Side-chain replacements in a minibinder against a Pseudomonas NIPSNAP family protein

The target was a NIPSNAP family containing protein from Pseudomonas, with the sequence: MAGLKTTLLAFHLMTFAGLFMPSLTAHASPVETTVPAKKQDAVYQLRIYEIFETNKAAFHERFRDHAMRIMTRYGFDIIALWETKTDQRTEFVYLIKWPDANVMRQGWEKLMADQEWSAIKAKSAAEHGAMVGEIQEKVMTLTDYSLIPTGLPRP

The starting minibinder had the sequence: MLDRATYDELLAAFQALARGNRRHLERGEISAEDSDYIERRLIERFEKAVRSGDFREARMLYF

The two are predicted to dock like this:
Amino acid sequence: MAGLKTTLLAFHLMTFAGLFMPSLTAHASPVETTVPAKKQDAVYQLRIYEIFETNKAAFHERFRDHAMRIMTRYGFDIIALWETKTDQRTEFVYLIKWPDANVMRQGWEKLMADQEWSAIKAKSAAEHGAMVGEIQEKVMTLTDYSLIPTGLPRP
Amino acid sequence: MLDRATYDELLAAFQALARGNRRHLERGEISAEDSDYIERRLIERFEKAVRSGDFREARMLYF
Repeated sequence: MAGLKTTLLAFHLMTFAGLFMPSLTAHASPVETTVPAKKQDAVYQLRIYEIFETNKAAFHERFRDHAMRIMTRYGFDIIALWETKTDQRTEFVYLIKWPDANVMRQGWEKLMADQEWSAIKAKSAAEHGAMVGEIQEKVMTLTDYSLIPTGLPRP
Repeated sequence: MLDRATYDELLAAFQALARGNRRHLERGEISAEDSDYIERRLIERFEKAVRSGDFREARMLYF
């Protein structure tokens, strides 16, 4: 039963410098309560990737051995990385701390323009196909009662 | 709507991933069921990115 439909189209996806996090500029009134002069609050970026059981070993190898190193080049402060599994799917989850939203946007733009990373993605596409399904993201700020997450060892 | 250059980039990425998935199937490295699931997820991501015109969606396909 069932004919297998394979739809294949030629890919030309190159480096894409379109990581527009929406500017956190709301069109809210500029007369909001001011606090003492302060910097923009740190931003925490949670990334949730659907990964596939059939090739997740290759996904982890690429992330562990290549992505993390290249991300560090562009200011990614990775706090923690997790895998979780439900009856529906397996997910890879990681948390990045940024000093502010502008640094986050610029870091992603630079990562997406990095030619070493582009070549590694092209190689993995040829060898393993897709390793990532759905991607979800939350961009967050700490509550005033939160503990401060860190990933860096102290000296 | 995405501009043409961005569309061509997304299409190229989709096709490279689809070719890799096909090679896995042809080599017996994944089952037909798994290959179908992965292909469906690829198509859904591509269609979502094109429909939305959102660079965030394009980023999702590229990873």

No experimental measurements were used; all structures and binding effects are computational predictions.

The first mutant carried I38->H, in the binder's second helix, and its predicted binding improved greatly. Both isoleucine and histidine lay against target F52, but the binder settled into a different position, with new hydrogen bonds from its N21 to the backbone of target A130 and from its Y62 backbone to target K121. The flat imidazole may have suited the aromatic neighbor, although the gain could equally have come from the repositioning. This mutant became the parent, the design on which further replacements were made.

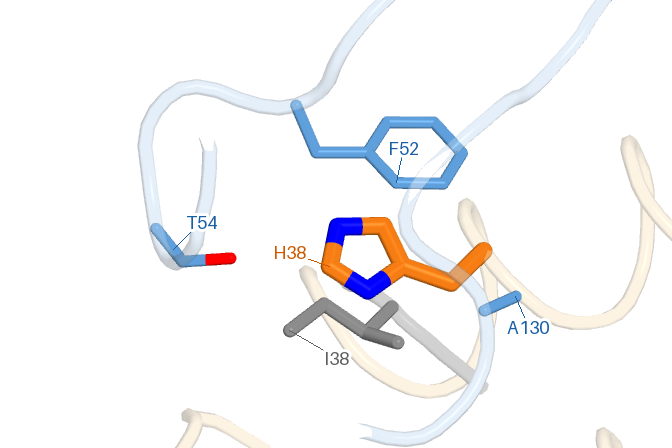
I38->H with target F52, T54 and A130, showing the old side chain in gray, the new one in orange and target residues in blue. Throughout, dashed lines are the polar contacts of just the one model drawn; the discussion ignores those that don't recur across predictions.

The R45->Q mutant, also altered in the second helix, underperformed the parent in predicted binding. Arginine had donated hydrogen bonds to the backbone of target V132 and G133 while resting against V132 and I135. The shorter glutamine touched G133 and E134 without those bonds, and the link from binder Y62 to target K121 also disappeared. The reach and hydrogen-bond donors of arginine seemed to matter along this strand, and R45 was retained.

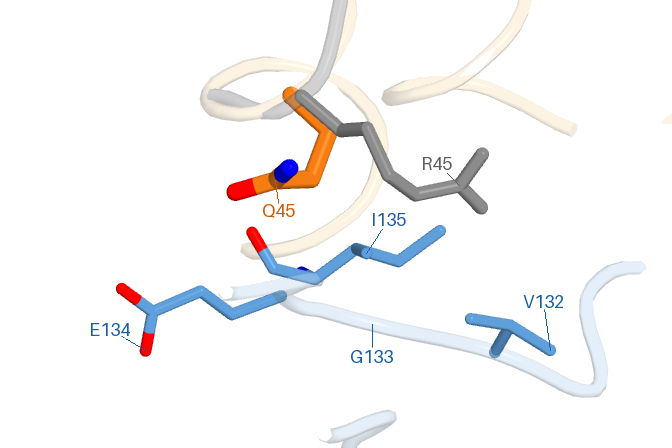
R45->Q with target V132, G133, E134 and I135.

The paired replacements R22->Q/H24->M, in the first helix, were predicted to strengthen binding. R22 had no steady partner, and glutamine only grazed target A2. Methionine kept the contact that histidine had made with target H128 but gave up a hydrogen bond to the backbone of E127. These contacts did not explain the gain, and neither replacement could be credited alone. Both were carried forward in the new parent.

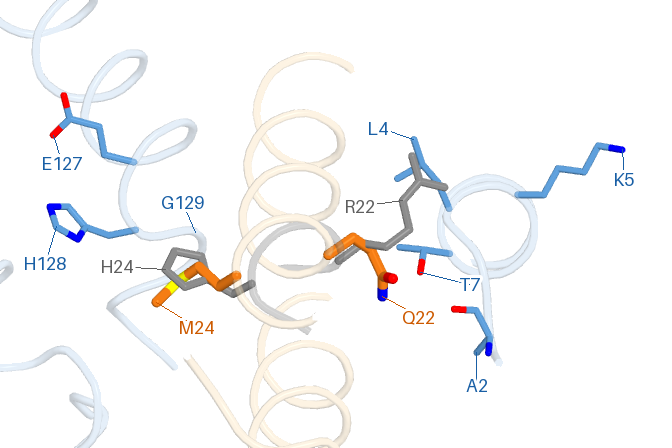
R22->Q/H24->M with target A2, L4, K5, T7, E127, H128 and G129.

The binder bearing F63->W at its C-terminus was computed to bind less well than the parent. Phenylalanine had occupied a hydrophobic pocket formed by target Y49, F59, F63, M71, W108 and W117, with a backbone hydrogen bond to target R62. Tryptophan still met Y49 and F59 and lay against R62 and I135, but lost the rest, including the hydrogen bond. The larger indole apparently could not sit in the same way, and it was not kept.

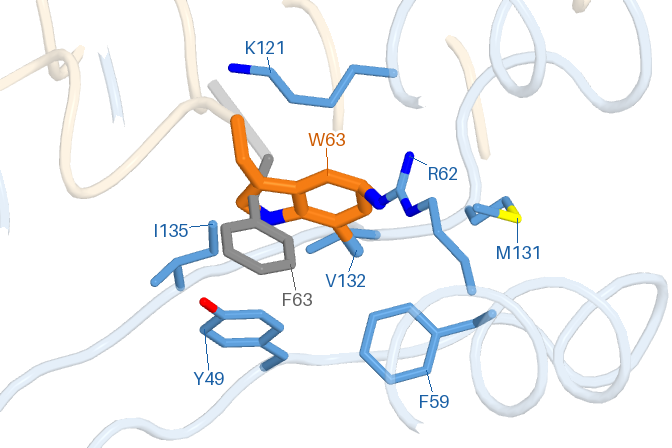
F63->W with target Y49, F59, R62, K121, M131, V132 and I135.

With M60->Q, in the third helix, the binder's modelled hold on the target loosened. Methionine had rested on target W108 while its backbone accepted a hydrogen bond from target R47. Glutamine lay against R47 and I135 with neither interaction, and the binder moved, its R56 exchanging a salt bridge to target E109 for one to E137. A polar amide was probably a poor substitute for the thioether beside the tryptophan ring.

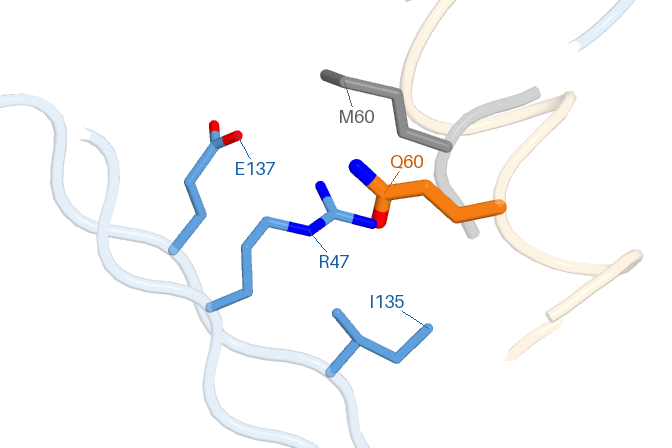
M60->Q with target R47, I135 and E137, the old binder laid onto the new pose.

The next mutant carried M60->F, and predicted binding worsened. Phenylalanine only brushed target R47, W108 and M112, the backbone hydrogen bond was lost, and the binder again changed position. Taken with the glutamine result, this suggested that the site needed a side chain both nonpolar and flexible. Methionine stayed.

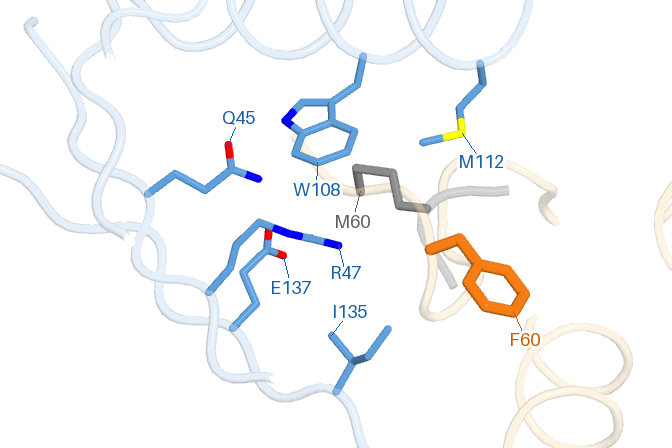
M60->F with target Q45, R47, W108, M112, I135 and E137.

The M60->Q/F63->W mutant fell short of the parent in computed binding. Glutamine made only glancing contact with target R47 and I135. Tryptophan now reached target Y49, M71, W108, M112 and I135, yet the backbone hydrogen bonds from both binder positions were absent. Neither replacement compensated for the other.

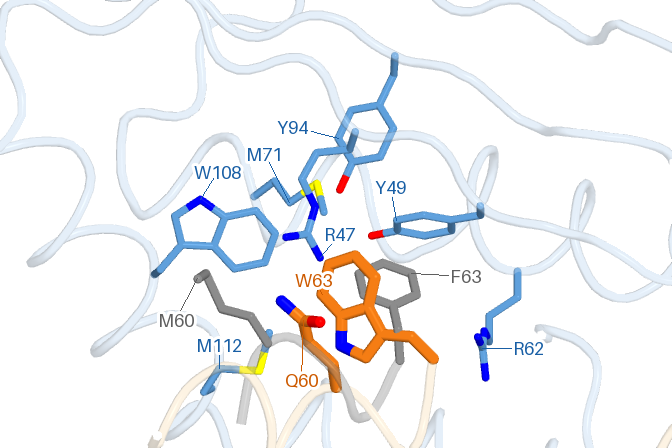
M60->Q/F63->W with target R47, Y49, R62, M71, Y94, W108 and M112.

R23->Y, in the first helix, was predicted to weaken binding greatly. Arginine had lightly touched target A125 and A126, whereas tyrosine skimmed A126 alone and the binder was displaced. So small a local change did not account for the size of the loss. The charge or flexibility of arginine may have helped to position the helix, and R23 was retained.

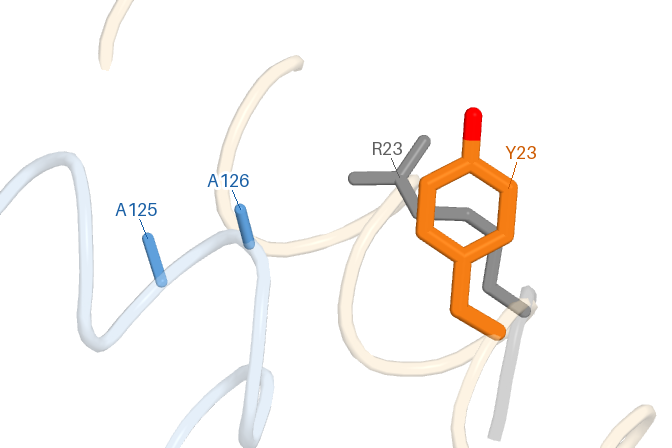
R23->Y with target A125 and A126.

The binder bearing R56->V, in the third helix, outperformed the parent in the predictions. Arginine had formed a salt bridge with target E109, whereas valine nestled against R105 and E109. Binder D54 gained a salt bridge to target R105, and binder L17 and R41 gained contacts with target A130 and G133. Removing a long cationic side chain near R105 plausibly freed that residue to pair with the aspartate. This mutant became the parent.

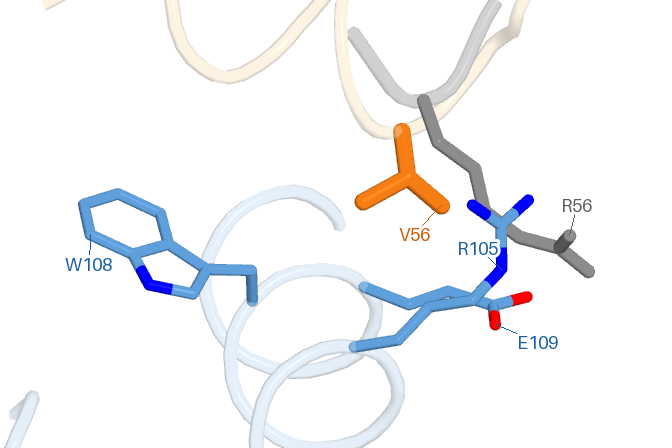
R56->V with target R105, W108 and E109.

With the neighboring replacement F55->L, the predicted grip on the target slackened. Phenylalanine had leaned on target E109, but leucine found no lasting partner. Farther away, binder Y7 lost target T15, and binder L11 and F14 lost target F11. The larger ring may have been needed to reach the target helix, and it was kept.

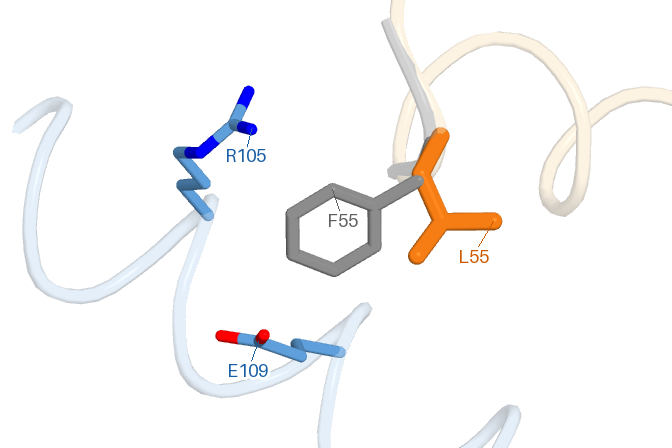
F55->L with target R105 and E109.

The following mutant carried M24->D, and predicted binding held. Methionine's contact with target H128 gave way to faint contacts with E127, H128 and G129. Binder R27 lost a hydrogen bond to the backbone of target E127, and binder Y7 left target T15. Tolerance of so different a side chain implied that packing at position 24 contributed little. The parent was unchanged.

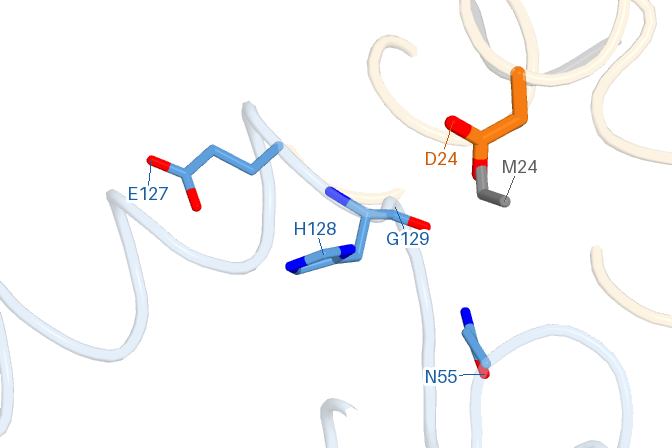
M24->D with target N55, E127, H128 and G129.

The computed binding of the R41->K mutant, altered in the second helix, paralleled that of the parent. Arginine had formed salt bridges with target E50 and E134. Lysine kept the bridge to E50, the contact with G133 and the proximity to the like-charged R89, and added a contact with F52. The binder shifted, its Y7, L11 and F14 losing target T15 and F11 while its E39 and I43 met target K5 and L8. A positive charge beside E50 appeared sufficient, but lysine offered no advantage and was not adopted.

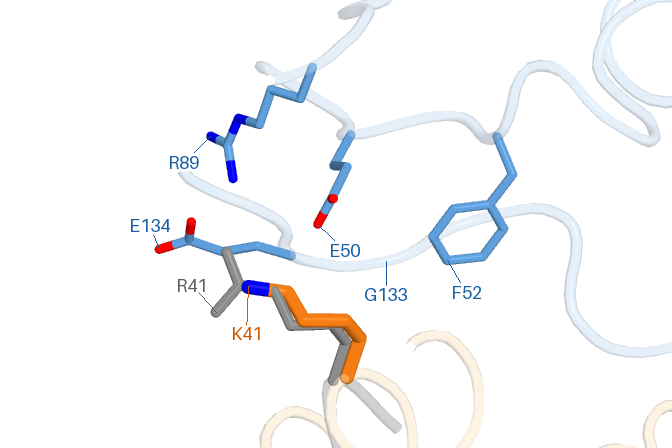
R41->K with target E50, F52, R89, G133 and E134.

R41->K/F63->V was predicted to leave binding about unchanged. Lysine behaved as it had alone. Valine touched target Y49, V132 and I135, giving up most of the aromatic pocket and the backbone hydrogen bond to R62. The contacts did not explain why this cost so little, but the result suggested that filling the pocket was not essential, at least alongside K41. The parent was retained.

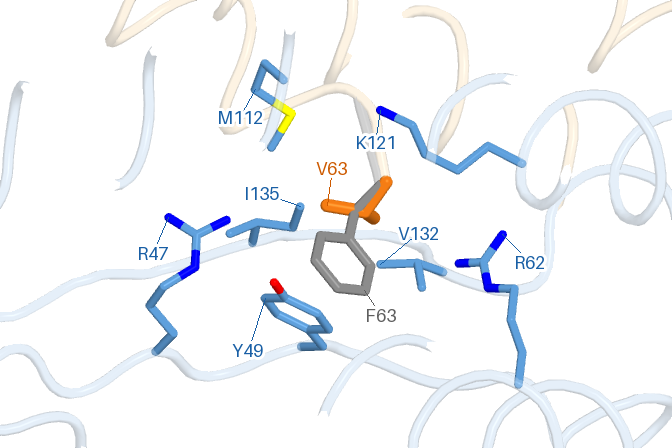
F63->V, from the R41->K/F63->V mutant, with target R47, Y49, R62, M112, K121, V132 and I135.

The binder bearing M1->E at its N-terminus performed far worse than the parent in the predictions. Neither residue had a stable contact with the target. Binder Y7, L11 and F14 lost their contacts with target T15 and F11, but the same losses had been tolerated with R41->K, so the large decline remained unexplained. M1 was kept.

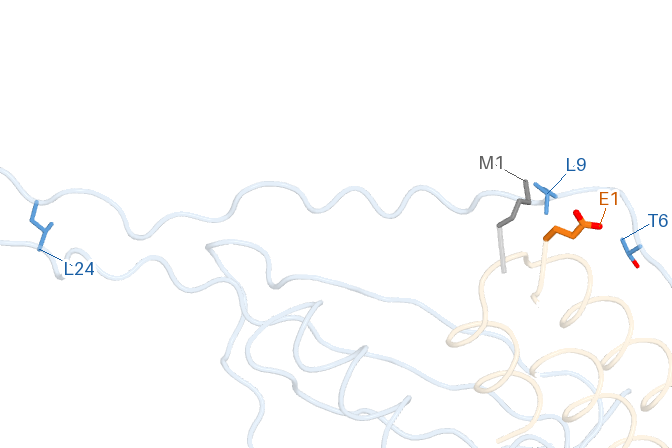
M1->E with target T6, L9 and L24.

With A16->M, in the first helix, the modelled hold on the target weakened. Alanine had scarcely reached target A125, whereas methionine pressed against both A122 and A125. The binder moved, and its Y7, L11 and F14 again parted from target T15 and F11. The added bulk may have pushed the helix out of its preferred position, and alanine stayed.

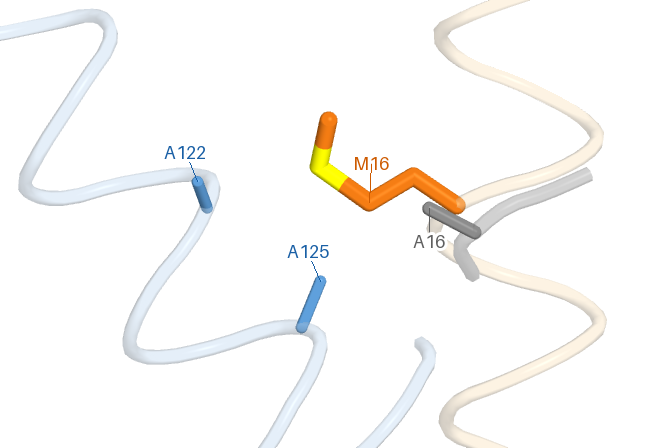
A16->M with target A122 and A125.

Another mutant combined L17->N/H38->W, and predicted binding worsened sharply. Leucine had covered target A125 and A130, while asparagine touched only A130. Tryptophan extended beyond histidine's partner, target F52, to T54 and N55. The binder was repositioned and lost the same contacts with target T15 and F11. A polar group on the alanine patch or excess bulk beside F52 could have been responsible, but the effects could not be separated. Neither replacement was kept.

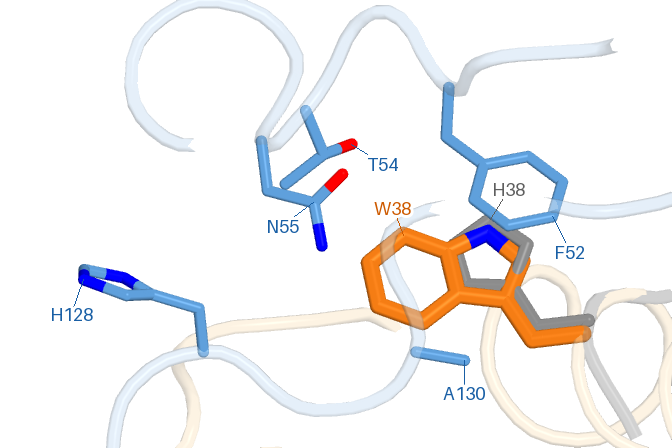
H38->W, from the L17->N/H38->W mutant, with target F52, T54, N55, H128 and A130.

The F63->Y mutant underperformed the parent in predicted binding. Of the pocket residues that had surrounded phenylalanine, tyrosine retained only target W117, and the backbone hydrogen bond to R62 was lost. Binder Y7, L11 and E39 also lost target T15, F11 and T7, respectively. Considered with tryptophan and valine, this suggested that the site tolerated a smaller nonpolar residue more readily than a larger ring bearing a polar group. Phenylalanine was retained.

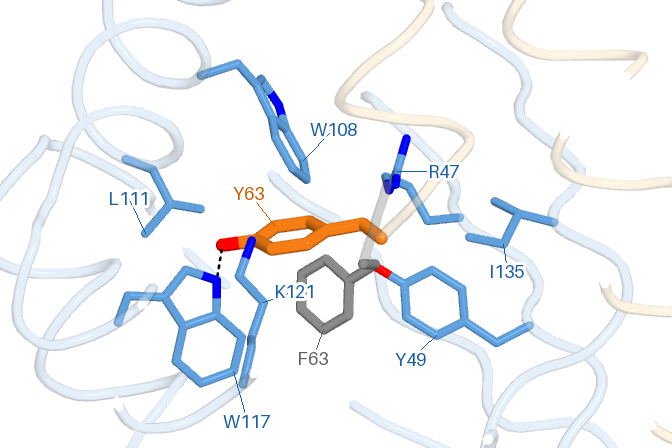
F63->Y with target R47, Y49, W108, L111, W117, K121 and I135.

The best design was therefore I38->H/R22->Q/H24->M/R56->V, which had a confidently modelled interface and was predicted to bind far better than the starting minibinder. Its sequence was: MLDRATYDELLAAFQALARGNQRMLERGEISAEDSDYHERRLIERFEKAVRSGDFVEARMLYF

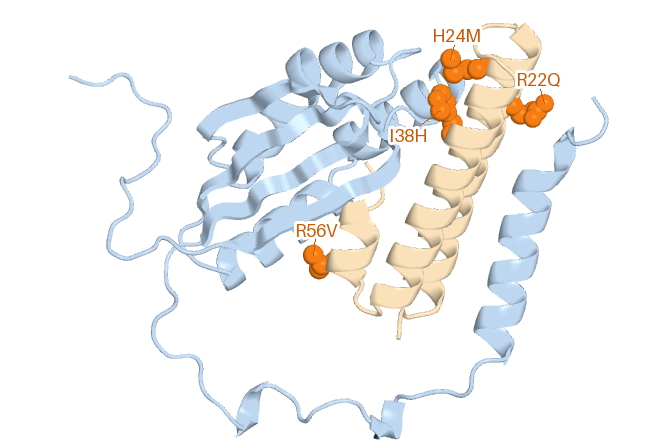
The final complex, with the target in pale blue, the binder in pale orange and side chains that differ from the start as orange spheres.

The predictions favored a binder with histidine at position 38 beside target F52, a positive charge at 41 facing target E50, and arginine at 45 bonded to the backbone of target V132 and G133. Toward the C-terminus they favored phenylalanine at 55, valine at 56 with D54 paired to target R105, flexible nonpolar methionine at 60 against target W108, and phenylalanine at 63 in the aromatic pocket, although valine was tolerated there alongside K41. Near target A125 and A126 they favored a small residue at 16, arginine at 23 and, less certainly, leucine at 17, while position 24 was permissive. Binder L11, F14, L42, I43 and F46 formed a hydrophobic face against target F11, though none was itself replaced. The changes to avoid, by these predictions, were larger rings at 63, glutamine or phenylalanine at 60, shorter side chains at 45 or 55, added bulk at 16, tyrosine at 23 and, for reasons the contacts did not reveal, glutamate at position 1.